Client: The target is an anti-sigma factor antagonist from Streptomycetaceae: MHTLSVAITRQHDTVVLHPRGDVDHDSAPALTGVLEELDQSWRSLAVDLSSVPFMDSAGLHALLSLERRCRDRGVPLTLTGVGEQPGRLLELVGLAEFFTVAG

The starting design is a 94-residue minibinder: PFYYEDYELKSENPEIRKLYKQAKEIYDKFIASGNPDLINLAFALMFTIEVGVEEPEIINLKKMEELKEEQDNEDQKRFIELTIQIIKIAKEEQ

Modelled complex:
Amino acid sequence: MHTLSVAITRQHDTVVLHPRGDVDHDSAPALTGVLEELDQSWRSLAVDLSSVPFMDSAGLHALLSLERRCRDRGVPLTLTGVGEQPGRLLELVGLAEFFTVAG
Amino acid sequence: PFYYEDYELKSENPEIRKLYKQAKEIYDKFIASGNPDLINLAFALMFTIEVGVEEPEIINLKKMEELKEEQDNEDQKRFIELTIQIIKIAKEEQ
Repeated sequence: MHTLSVAITRQHDTVVLHPRGDVDHDSAPALTGVLEELDQSWRSLAVDLSSVPFMDSAGLHALLSLERRCRDRGVPLTLTGVGEQPGRLLELVGLAEFFTVAG
Repeated sequence: PFYYEDYELKSENPEIRKLYKQAKEIYDKFIASGNPDLINLAFALMFTIEVGVEEPEIINLKKMEELKEEQDNEDQKRFIELTIQIIKIAKEEQ
């Protein structure tokens, strides 16, 4: 059992995912699976990581999966609220500059 | 902690597979060490290899070279160098 929750908010054409908790091997499917529940009308995706204190490589795979889904649809993905540990992980694997990050 | 037990390399390139085998030997040493910093690095680098053989263009090789220069351990430097070499070969295949 995982302790990650994912809230969804929507502003016009933008869907914002608000994961709360660690994104790891046990919880990452909850984050990626949320897109299966959305209609096809959104034109931008944001992932607010401000409530995610820890990620491991399964969390990175989840973020890449979301990015690939967005790229396939031709819409942007933005990460917001990236904390210290997830940010250090992105740097470690060479992906910090691949993702669009907003403050 | 995160644990990858069944890594499957998605490349048939024999040069990549040879380098991967060398990287896996260092990976196993780091896992066996019980040192959380070495274990975290091993997981991160295997992630980078897995992603890099399929999508080498998204990996920032300049940052990987910088990471290598920051290490003071020969095994850490070699693991990172093997990772970089694998990604460079994969990039040439694209």

Where do they meet?

Consultant: At a largely helical target surface, with hydrophobic L60, L64, L92, V93, L95 and F98 alongside polar H25, D56, S57, H61, R68, R71 and E97. All structures and outcomes here are predictions, with no affinity measurements behind them.

Client: With the starting design as the template, what do A44->F in helix 2 and M64->V in helix 3 do?

Consultant: The variant ranks far lower. Binder A44 rests against target L92, and binder M64 grazes target L92, V93 and G94; afterward, no reliable complex emerges. Phenylalanine may crowd the interface, but the mutations' effects cannot be separated.

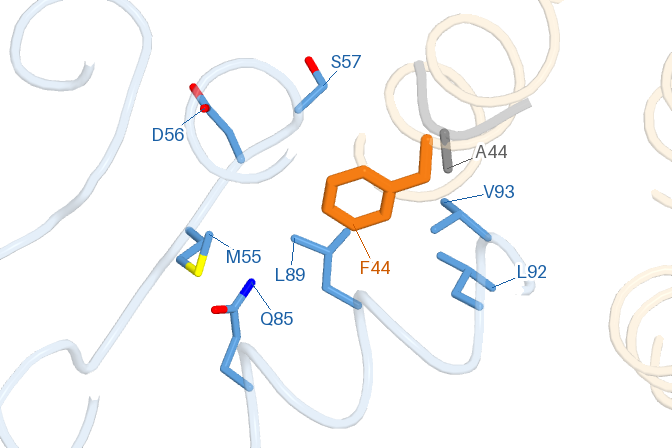
A44->F, with the old side chain gray, the new one orange, and target residues including L89, L92 and V93 blue. In every panel, a dashed line is a polar contact in that particular model; the text follows the consensus of the predictions, so the two can differ.

Client: What about F47->D, in helix 2?

Consultant: The calculation strongly disfavors it. The template's ring touches target S57, L60, H61, L64, V93 and L95, while the variant has no dependable placement. A short, charged side chain probably suits this greasy patch poorly.

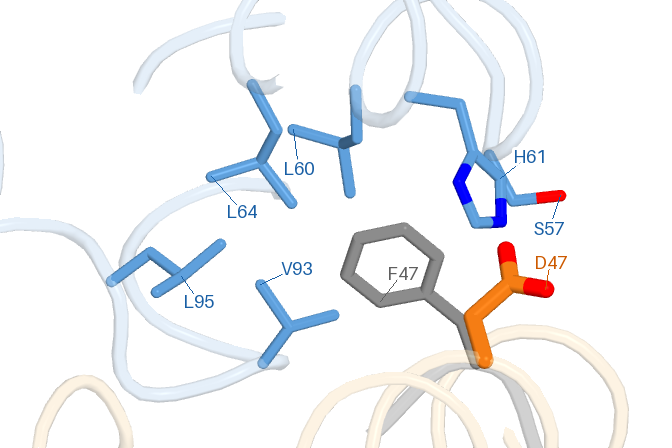
F47->D overlaid on the template's pose, near target L60, H61 and L64.

Client: And the loop mutations E55->Y and I58->P?

Consultant: They come out far behind in the prediction. Binder E55 forms salt bridges with target R68 and R71, and binder I58 meets target L95 and F98. With both charge and branched side chain gone, the docking is uncertain; either loss could matter.

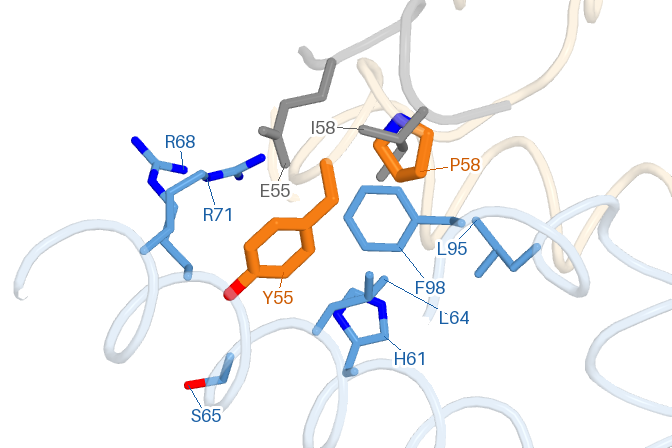
E55->Y and I58->P near target R68, R71, L95 and F98.

Client: How does F47->A fare?

Consultant: It is expected to be a much weaker binder. Alanine keeps only target S57, apparently too short to reach the hydrophobic patch. Binder F2 also loses target D56 and S57.

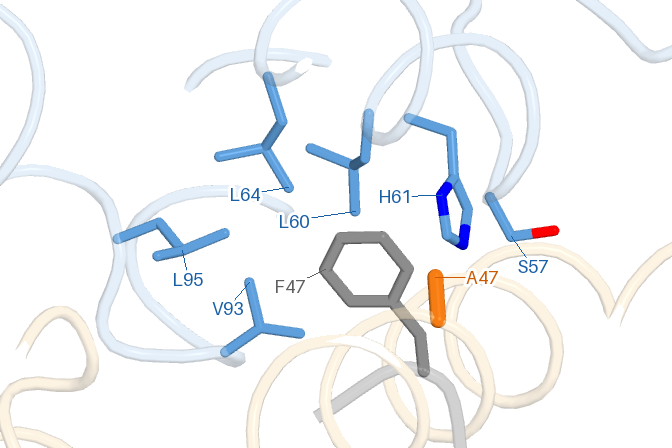
F47->A near target S57, L60 and L64.

Client: And F47->E?

Consultant: It ranks far lower, with no trustworthy pose. Glutamate is longer than aspartate, but would likewise put a charge where the ring covers nonpolar surface.

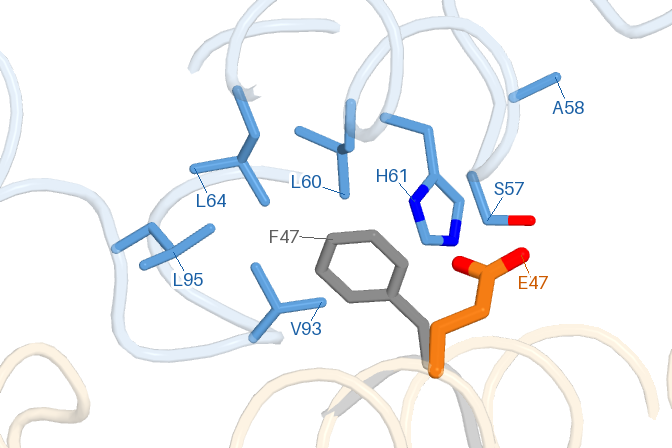
F47->E overlaid on the template's pose, near target L60, V93 and L95.

Client: What does I58->Y do?

Consultant: It is heavily disfavored by the calculation. Tyrosine keeps target F98 but loses L95, and the binder shifts, parting its F2 from target S57 and breaking its N60 hydrogen bond to target E97. The ring may fit poorly in isoleucine's space.

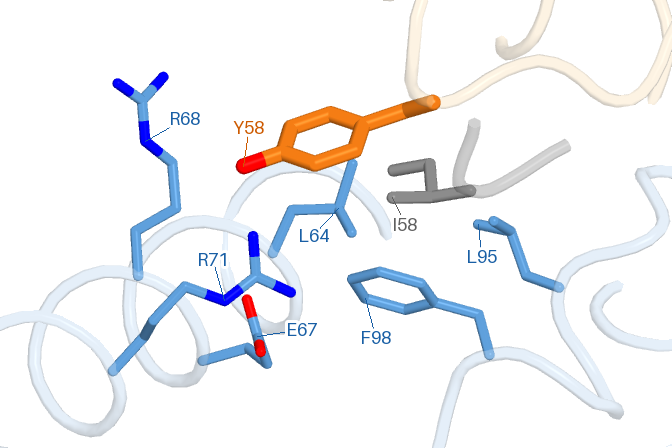
I58->Y near target L95 and F98.

Client: What about F47->L?

Consultant: It comes out behind in the prediction, though less severely than the other replacements there. Leucine retains target L60, H61 and L64 but misses S57, V93 and L95, and binder F2 loses target D56 and S57. Hydrophobic character seems to help, with the ring's reach adding more.

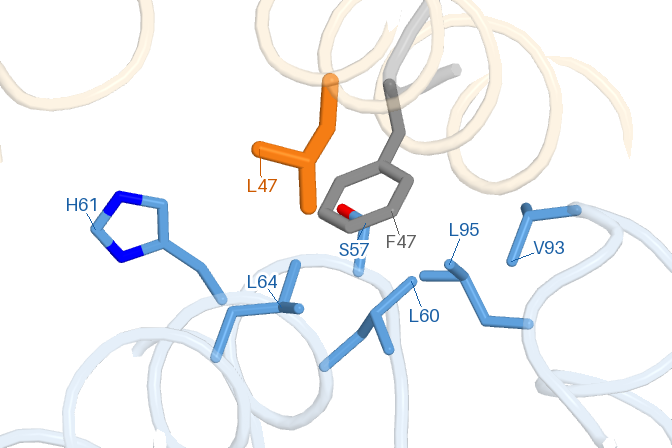
F47->L near target L60, H61 and L64.

Client: And N60->D, in the binder's loop?

Consultant: It ranks about the same, so the template stays. The hydrogen bond to target E97 and packing against G94 go, but the backbone hydrogen bond to G94, which needs no particular side chain, survives.

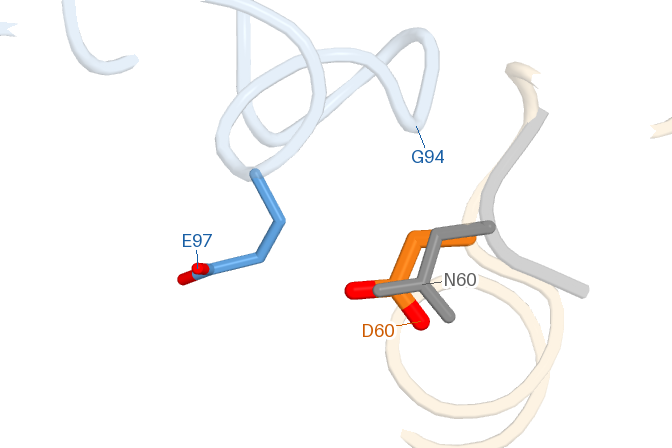
N60->D near target G94 and E97.

Client: How about I58->Q?

Consultant: A much weaker binder is expected, and no reliable arrangement is found. Polar glutamine is presumably a poor substitute for isoleucine against target L95 and F98.

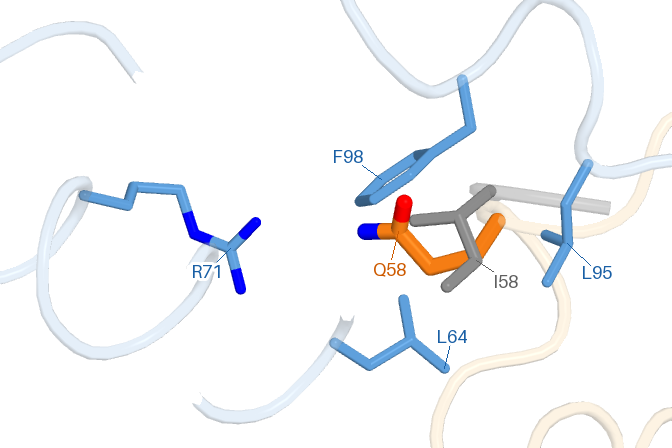
I58->Q near target L64, L95 and F98.

Client: And F43->R, in helix 2?

Consultant: This variant ranks higher and becomes the template. Phenylalanine has no persistent target contact, and arginine only brushes target S57. Binder Y3 gains target H25, while binder F2 loses target D56 and S57. A polar residue may suit this peripheral position, but the contacts offer no clear explanation.

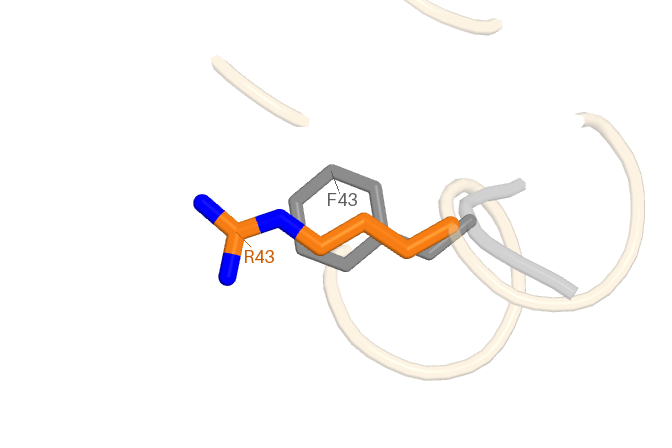
F43->R, with no target residue close enough to draw.

Client: What does V51->L do in that helix?

Consultant: It falls far behind in the prediction. Valine sits against target L64, whereas leucine only skims L64 and L95. Binder F47 and I59 lose target L95, and binder E55 loses its salt bridge to target R71. The longer side chain seems to disturb its neighbors' fit.

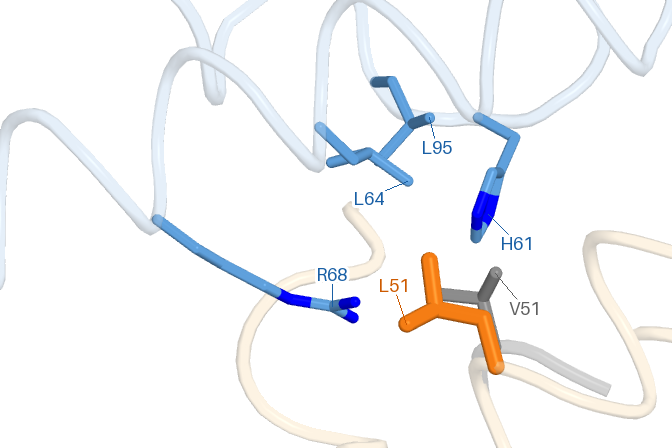
V51->L near target L64 and L95.

Client: And A44->G with M64->Y?

Consultant: The calculation strongly disfavors the pair. Glycine only grazes target L92 and V93, while tyrosine hydrogen-bonds to the V93 backbone. The binder shifts: its Y4 gains target H25 and S57, and its T48 also bonds to the V93 backbone. However, binder Y3, L41 and F47 lose target H25, L92 and L95, respectively. New hydrogen bonds apparently fail to offset lost packing, though neither mutation can be blamed alone.

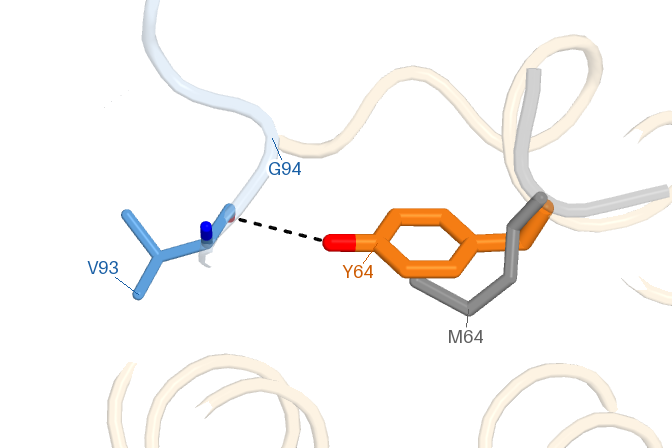
M64->Y near target V93 and G94, with the old binder overlaid on the new pose.

Client: What about A44->L?

Consultant: It ranks far lower. Leucine meets target L89 and V93 instead of L92. Binder L41 also loses L92, although binder I58 gains target L64. Extra bulk may push this part of helix 2 off L92.

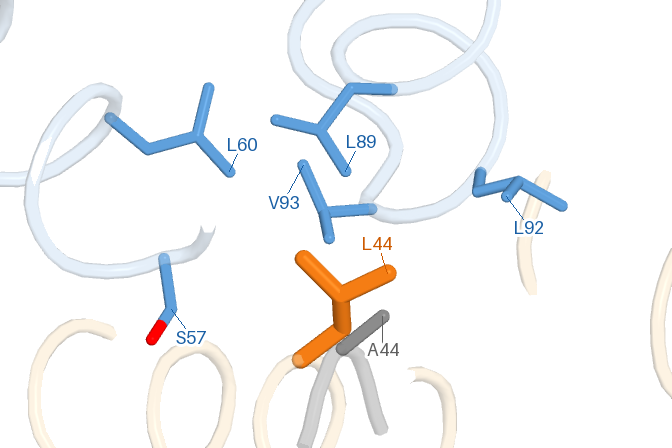
A44->L near target L89, L92 and V93.

Client: And F2->P, in the N-terminal loop?

Consultant: It is favored by the calculation and carried forward. Neither the template's phenylalanine nor the proline touches the target consistently, so contacts do not explain the gain.

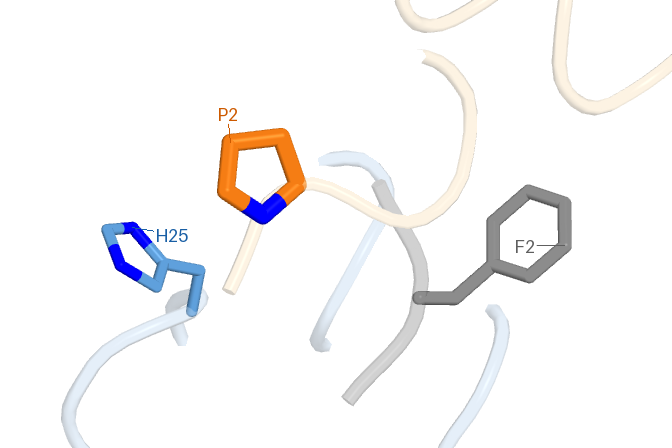
F2->P near target H25, with the old binder overlaid on the new pose.

Client: How does N60->D fare on this template?

Consultant: It comes out roughly level and is not kept. Aspartate retains both the backbone bond and the packing with target G94. The lost hydrogen bond to target E97 again looks dispensable.

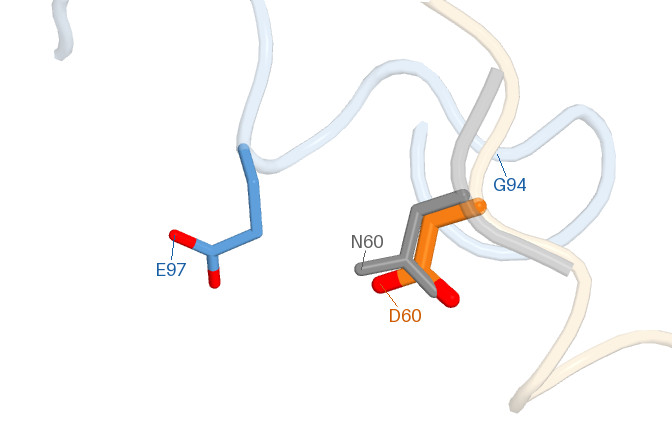
N60->D beside target G94 and E97.

Client: What about L41->F in helix 2 with L67->V in helix 3?

Consultant: This variant is expected to be a stronger binder and becomes the template. Binder F41 settles against target L92, which leucine only brushes, and binder V67 keeps L92 while adding target E91. Binder L45 and I80 also reach L92, and binder M64 meets target G94. A snugger hydrophobic pocket around L92 may explain the gain, which belongs to the pair.

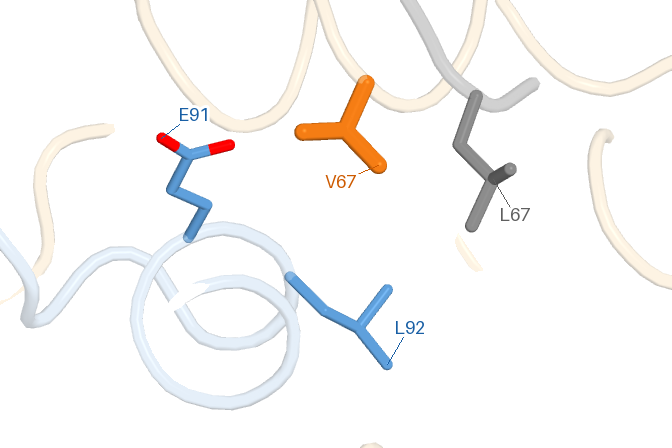
L67->V near target E91 and L92.

Client: And N40->I, in helix 2?

Consultant: The ranking is about unchanged, and the template stays. Asparagine touches target F54 and D56; isoleucine keeps only F54. Binder Y3 also loses its packing against target D56 and its hydrogen bond to the H25 backbone, at no evident cost.

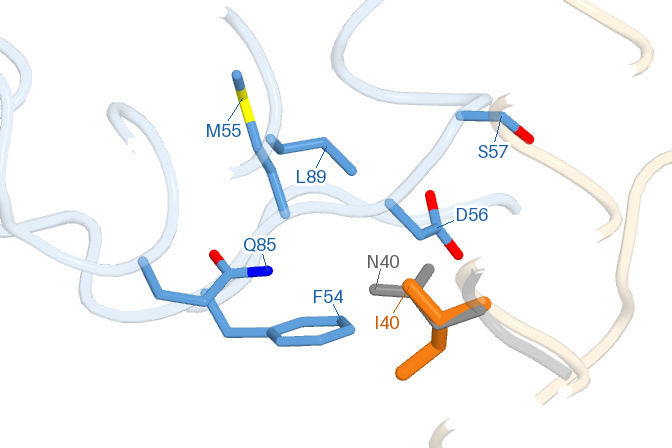
N40->I near target F54 and D56.

Client: What do P2->Y and N40->V do together?

Consultant: The calculation has no real preference, so neither is kept. Proline grazes target H25, while tyrosine makes no lasting contact. Valine keeps target F54 and loses D56.

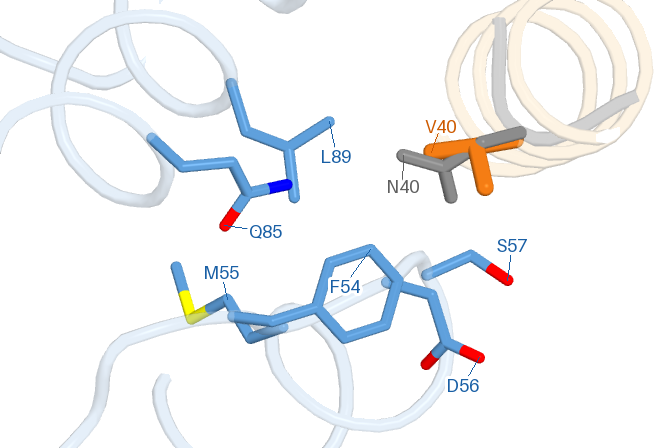
N40->V near target F54 and D56.

Client: And N40->V with R43->K?

Consultant: They rank about even with the template, which stays. Valine again keeps only target F54, and lysine preserves arginine's positive charge and light touch on target S57.

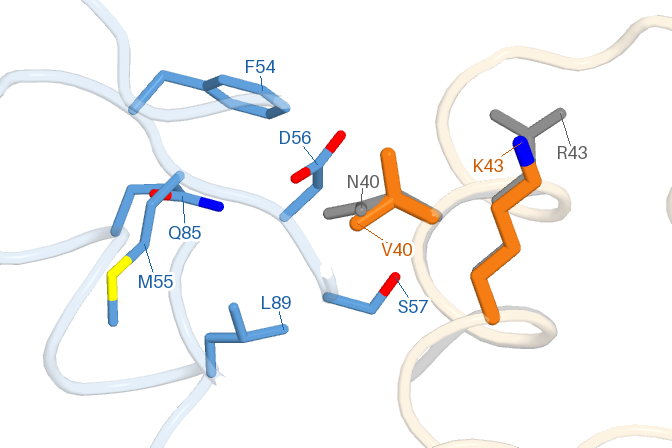
N40->V and R43->K near target F54, D56 and S57.

Client: Which design ranks highest overall?

Consultant: The one carrying F2->P, L41->F, F43->R and L67->V, which comes out far ahead of the start in the prediction: PPYYEDYELKSENPEIRKLYKQAKEIYDKFIASGNPDLINFARALMFTIEVGVEEPEIINLKKMEEVKEEQDNEDQKRFIELTIQIIKIAKEEQ

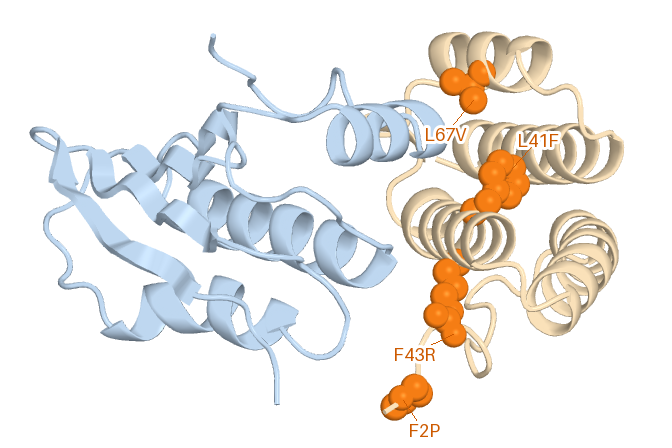
The final complex, with the target pale blue, the binder pale orange and side chains that differ from the start as orange spheres.

Client: So what does this target want from a binder?

Consultant: The predictions favor closely fitted hydrophobic side chains. On the binder, that means phenylalanine at 47 across target L60, H61, L64, V93 and L95; compact valine at 51 against target L64; and isoleucine at 58 against target L95 and F98. They also favor keeping alanine at 44 and pairing binder F41 with V67 around target L92.

Polar contacts border this core. Binder E55 pairs with target R68 and R71, though its contribution is never isolated, and the backbone at binder position 60 bonds to target G94 with either asparagine or aspartate. Binder position 40 is tolerant, while arginine at 43 and proline at 2 are preferred to phenylalanine for unclear reasons.

The predictions argue against acidic or smaller residues at binder position 47, extra bulk at 44 or 51, and glutamine or tyrosine at 58.